Designing a minibinder against an Altiarchaeales CRM domain protein

The target is a CRM domain-containing protein from unclassified Candidatus Altiarchaeales.

Target sequence: MNQLKPAVMIGKNGVTETVISEIRLQIAKNRKIKVKILGSAKEGTTCKEIAEEVAGLTRTKLVDVRGNTFVISK

Starting binder sequence: MSARERRLILDLINAVVHFMDDDEASDKPVFAAIRAIHRELGLSPEEAYRLAERLMRELGFPSPEINLRSIRHLLTEYEDMVAEEEAANNQ

This is the structural model for those sequences.
């Protein structure tokens, strides 16, 4: 599965309750998902830091971090 | 759809497809394409989305639902950025 399309995007508001809820919904449908981070979301942080926060809040496993994306799985 | 509308909407579609397919890609070309649509055509996010949906289906883009959902999200992000900028200017 080397060509996942991003299922969720994180924008200028960062990691919000809405983002976390959407990720939980997508993980319920698909065991593994890719998340895309917009440039505005990275002000004062990194893709890896955002990915670690999201994985913690959603209780998922952080599988991969690349460029402006990360992959999490149940 | 006029030739100009078609060109600008196609530029948006191609920018979004590239952005979604490349983990390293910048979102700047996407927002530049959206800005051009807004400033040159005066279209709302919903109007731009409908034209993008029509054009993607006409041209036979594979799996259009994923890219259309992304297009809608990016159009909404742009609208929010513009609204925030206008509020700041009017303080």

Every structure and binding outcome here comes from prediction, and none has been measured.

1. Binder residue L51, in helix 3, has no lasting contact with the target. Would swapping the starting design for the L51R variant improve predicted binding? No, it's a lateral change. Arginine doesn't engage the target either, probably because the position lies outside the interface.

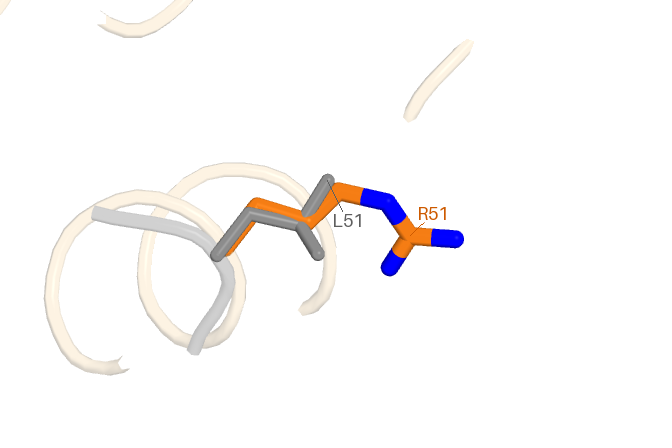
L51R, with no target residue near enough to draw; close-ups show old side chains in gray, new ones in orange and target residues in blue. Dashes in these pictures mark polar contacts in a single prediction; some don't hold up in repeat predictions, and the text doesn't count them.

2. The binder's loop residue D23 forms a salt bridge with target K34, hydrogen-bonds to T69 and rests against R66. Both D23 and A25 bond through their backbones to target N68, while E84 in helix 4 pairs with target K12. If the running best acquires D23A, A25Q and E84D, which way does predicted binding move? Sharply downward. The backbone bonds and the K12 pairing survive, but alanine loses the bonds to K34 and T69. That is the likeliest cause, though D23A is not tested alone.

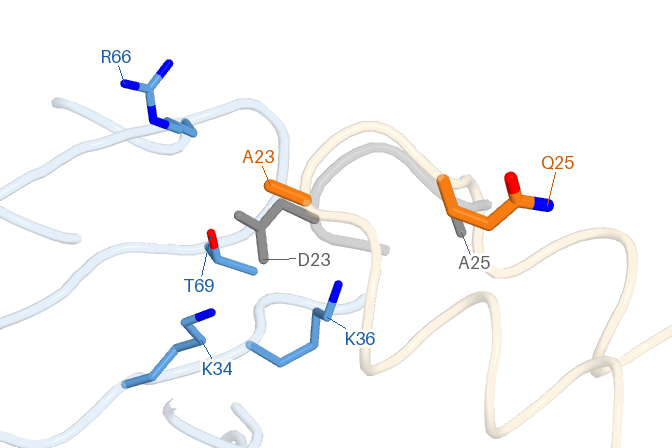
D23A and A25Q, with target K34, K36, R66 and T69.

3. M20, in binder helix 1, lies against target P6. Does M20V do anything to predicted binding? Yes, it weakens it. Valine still touches P6, but binder E24 loses its hydrogen bond to the backbone of target G67. A short, branched side chain may seat the neighboring loop differently.

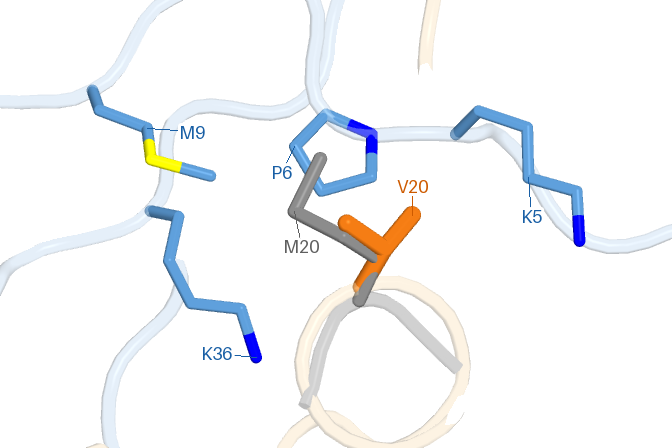
M20V, with target K5, P6, M9 and K36.

4. Binder loop residues D22 and A25 make backbone hydrogen bonds to target K36 and N68, respectively, and S70 in helix 4 grazes target M9. Would a variant with D22H, A25Y and S70N improve on the running best? No, it's a predicted setback. Both bonds persist and N70 settles against M9, so the contacts don't explain the decline.

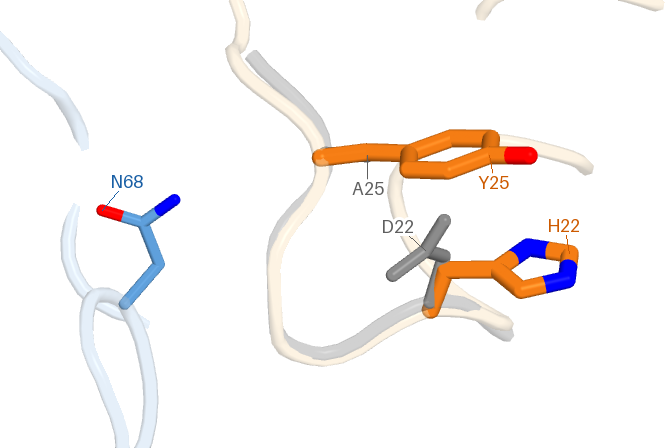
A25Y and D22H, with target N68.

5. In binder helix 1, F19 touches target K36 and L38. In helix 4, H73 touches target M9 and D80 brushes target K12. With F19V, H73F and D80Q, where is binding expected to go? Upward, and this variant becomes the running best. V19 gives up L38 but keeps its packing and backbone bond with K36. F73 spreads across target M9, G11 and L38, and Q80 leans on K12 while hydrogen-bonding to target N13. Better nonpolar coverage and the added bond may both help, but no substitution can be credited alone.

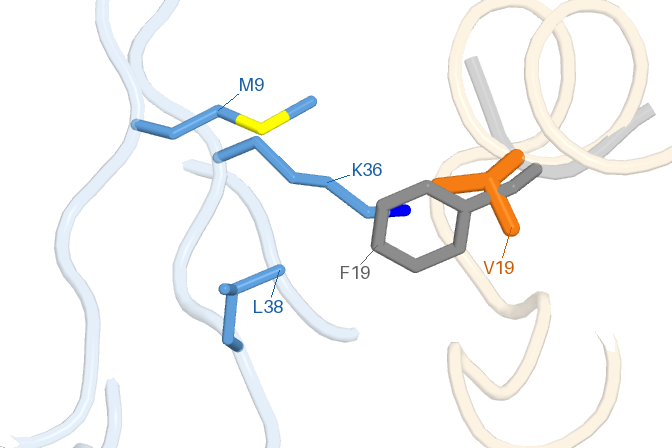
F19V, with target M9, K36 and L38.

6. Binder M20 touches target P6, while D21 and D23 pair with target K5 and K34. Do M20R, D21M and D23R affect predicted binding? Yes, they weaken it greatly, and the binder can no longer be placed reliably. Removing two acids and adding two arginines beside the target's lysines plausibly turns attraction into repulsion.

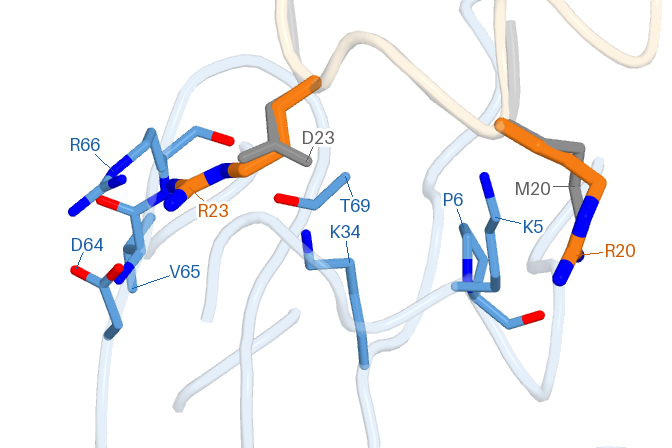
D23R and M20R laid onto the earlier design's pose, with target K5, P6, K34, R66 and T69.

7. D21 ends binder helix 1 with a salt bridge to target K5. Would switching to D21N improve predicted binding? No, it's a sideways step. Asparagine lies against K5 and hydrogen-bonds to it, suggesting that a neutral polar group can stand in for the charge.

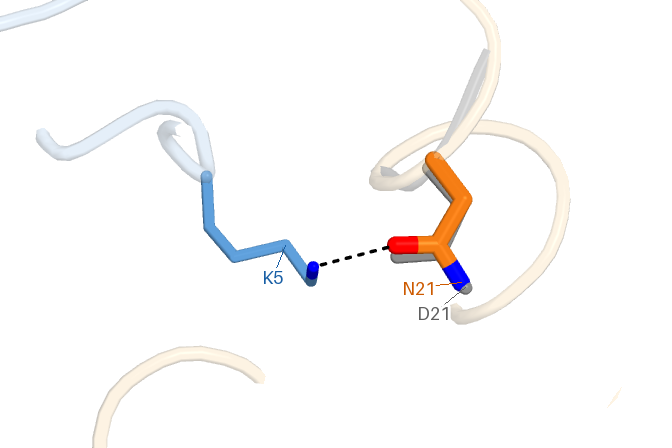
D21N, with target K5.

8. Binder H18 in helix 1 and E47 in helix 3 make no consistent target contact, while D21 pairs with target K5. Suppose the running best gains H18R, D21N and E47Q: where does predicted binding go? Probably nowhere. N21 again hydrogen-bonds to K5 and the other two stay unengaged, which likely explains the flat result.

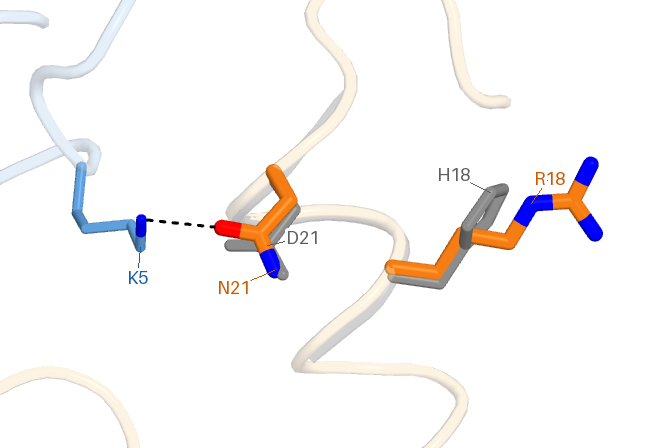
D21N and H18R, with target K5.

9. The binder's loop residue E24 bonds to the backbone of target G67, F31 in helix 2 skims target L38, and F73 covers target M9, G11 and L38. Do E24I, F31Y and F73L change predicted binding? Yes, it falls a long way. The binder shifts, with L73 moving to target T18 and Y31 engaging target K12 and L38. I24 loses the G67 bond, and binder D23 loses its salt bridge. The new position appears to cost the loop its grip, though the responsible substitution is unclear.

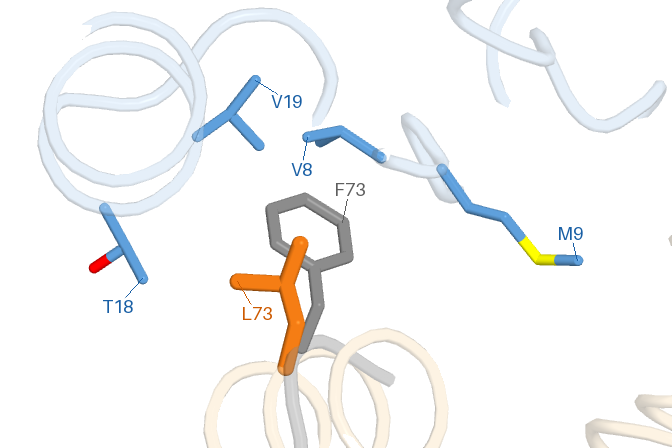
F73L, with the old binder laid onto the new pose beside target V8, M9, T18 and V19.

10. Binder M20 meets target P6, D22 makes a backbone bond to target K36, and D23 pairs with target K34. Would a variant with M20R, D22T and D23R be an upgrade? No, it's a major predicted setback, with no dependable binding geometry. Keeping binder D21 is no rescue, which casts suspicion on the two arginines shared with variant 6.

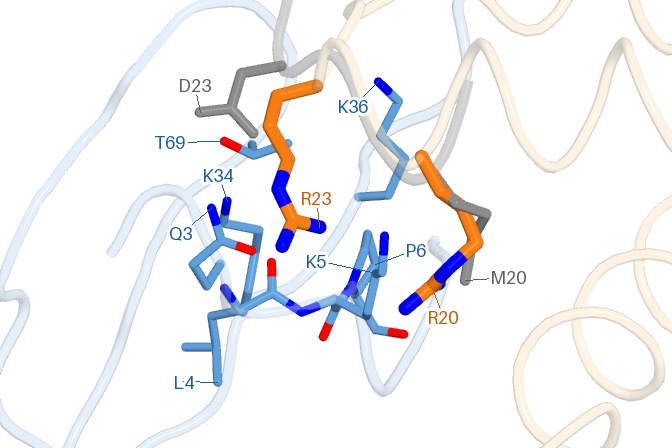
D23R and M20R laid onto the earlier design's pose, with target Q3, K5, P6, K34, K36 and T69.

11. Binder V19 rests on target K36, D21 pairs with target K5, and Q80 engages target K12 and N13. Which way would V19A, D21N and Q80K send predicted binding? Downward. A19 keeps only its backbone bond, N21 hardly reaches K5, and K80 merely grazes N13. Since D21N alone is neutral, lost packing at 19 or a positive charge near target K12 is the likelier cause.

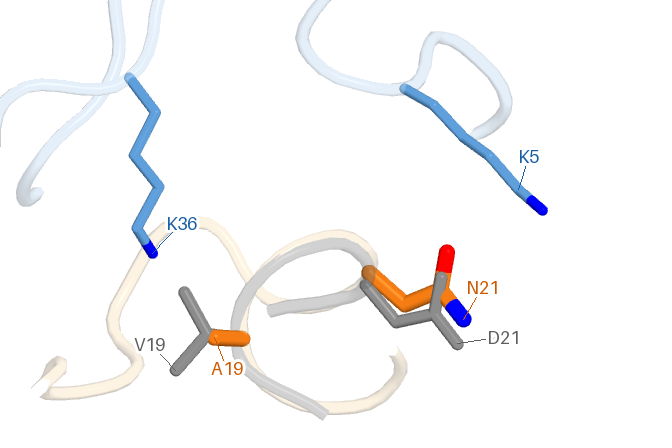
V19A and D21N, with target K5 and K36.

12. Binder M20 and D21 contact target P6 and K5, and L74 in helix 4 nestles against target M9 and L38. Do M20F, D21E and L74A matter to predicted binding? Yes, they weaken it severely. F20 still meets P6, but neither E21 nor A74 holds a target contact. Stripping hydrophobic cover from M9 and L38 probably hurts, and the lost salt bridge may add to it.

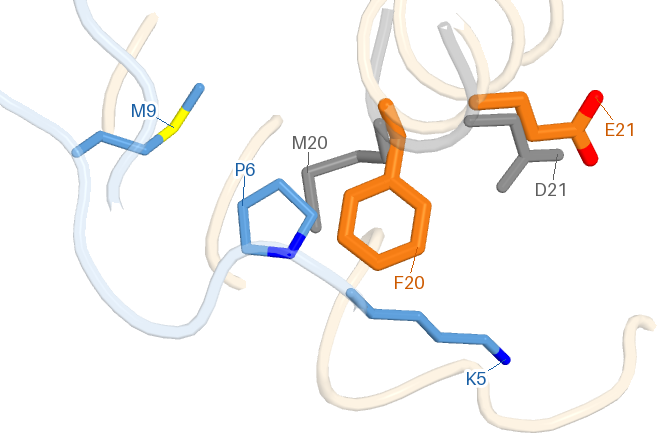
M20F and D21E, with target K5, P6 and M9.

13. In the running best, I66 of helix 4 only brushes target K5 and P6. Would trading it for the I66Y variant improve predicted binding? Yes, and the substitution is carried forward. Tyrosine packs against both residues and hydrogen-bonds to the backbone of P6. Its long ring and polar tip seem to bridge a gap that isoleucine leaves open, and the gain comes even though binder E24 lets go of target G67.

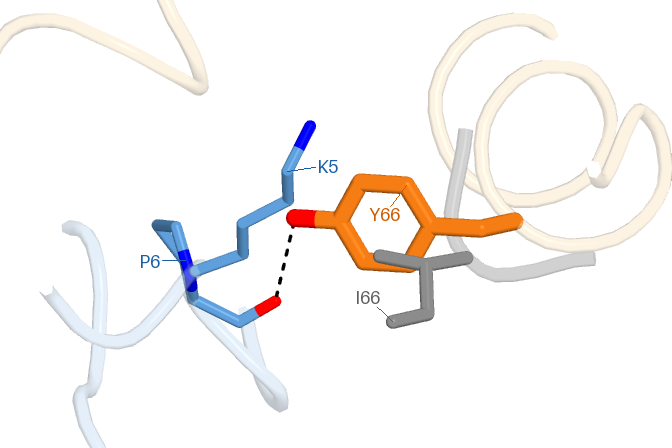
I66Y, with target K5 and P6.

14. E77, in binder helix 4, fits against target G11, K12 and L38 and hydrogen-bonds to the K12 backbone. If the running best takes on E77W, where does predicted binding head? Steeply downward. Tryptophan touches target G11, K12 and S40 but loses the hydrogen bond, and binder F73 slips off L38. This site probably needs a slim hydrogen-bond acceptor, which a bulky indole cannot supply.

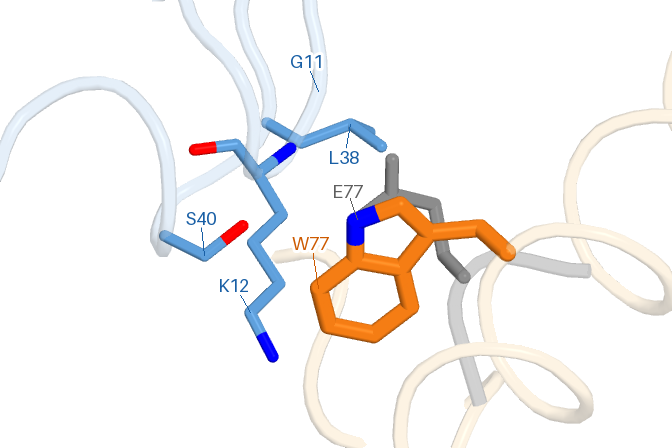
E77W, with target G11, K12, L38 and S40.

15. D27, in binder helix 2, touches target L38 and bonds to the backbone of target G39. Does D27E do anything to predicted binding? Not really, it's neutral, so D27 stays. Glutamate keeps both contacts and adds a bond to the backbone of target S40. The cost of ordering a longer side chain may cancel that gain.

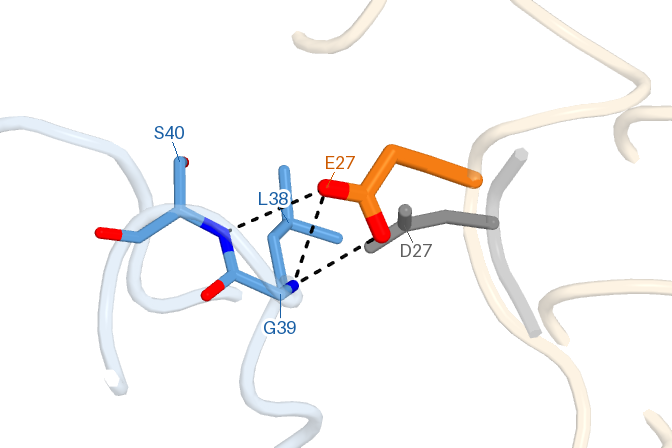
D27E, with target L38, G39 and S40.

16. Binder D23 now bonds to target Q3, K34 and T69, while E77 and E84 hold target K12 by its backbone and its charge. Which direction would D23P, E77L and E84N take predicted binding? Far downward. Proline keeps its packing and the backbone bond to target N68 but loses the side-chain bonds, and L77 and N84 make only glancing contact. Removing three acids from this lysine-rich interface is the likely reason.

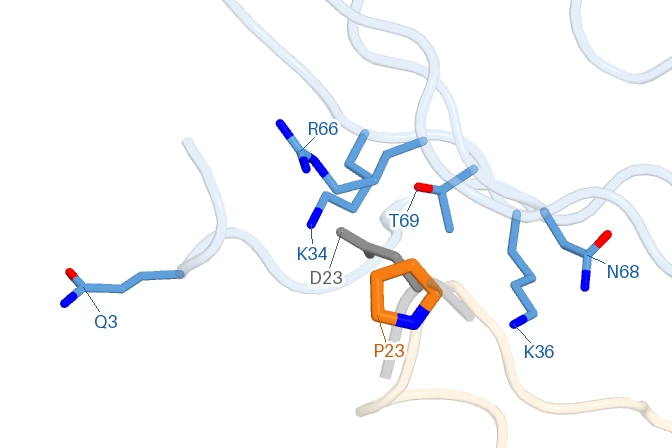
D23P, with target Q3, K34, K36, R66, N68 and T69.

17. Binder D21 and D23 pair with target K5 and K34, and E77 bonds to the backbone of target K12. Would a variant with D21W, D23E and E77L beat the running best? No, it's a large predicted setback. W21 leaves K5, E23 keeps the salt bridge but loses the hydrogen bonds to target Q3 and T69, and L77 touches K12 without bonding. The lost polar contacts probably matter, though their shares can't be separated.

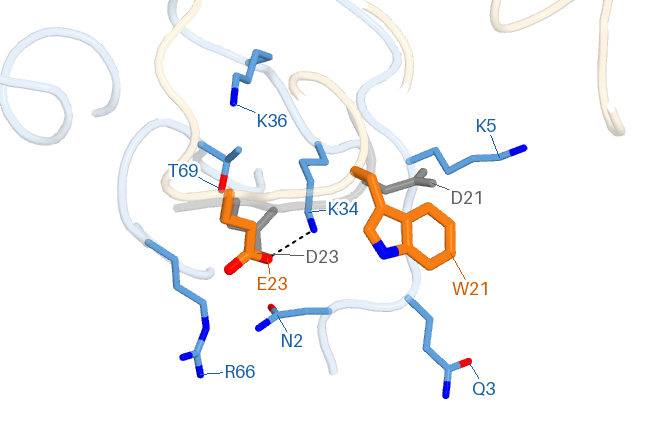
D23E and D21W, with target Q3, K5, K34, R66 and T69.

The best design overall carries F19V, I66Y, H73F and D80Q, and is predicted to bind far better than the start, with a confidently modelled interface.

Final binder sequence: MSARERRLILDLINAVVHVMDDDEASDKPVFAAIRAIHRELGLSPEEAYRLAERLMRELGFPSPEYNLRSIRFLLTEYEQMVAEEEAANNQ

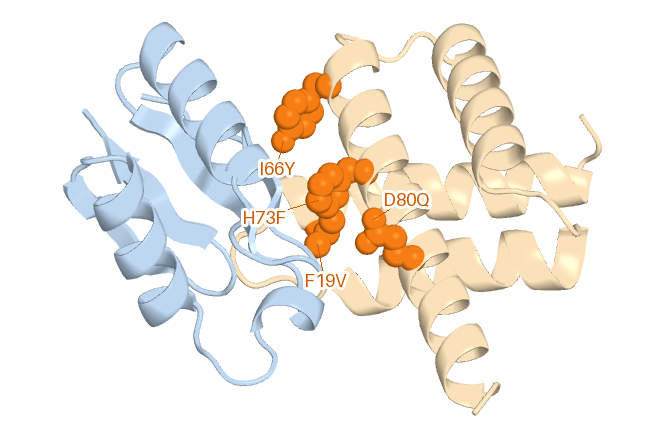
The final complex, with the target in pale blue, the binder in pale orange and side chains that differ from the start as orange spheres.

So what does this target want? The predictions favor well-placed acids: aspartate at binder position 23 for target K34 and T69, and glutamate at 77 for the backbone of target K12. Every variant that replaces either fares far worse, although only 77 is tested alone. There is more freedom at binder position 21, where aspartate or asparagine serves target K5, and at 27, where either acid reaches the backbone of target G39.

The predictions also favor hydrophobic cover over target M9 and L38, supplied by binder F73 and L74, along with M20 and Y66 around target P6. The tyrosine helps on its own, whereas F73 is supported as part of a set with V19 and Q80.

They argue against arginines at binder positions 20 and 23 together, tryptophan at 77, valine at 20, and combinations that shrink the hydrophobic side chains at 73 or 74.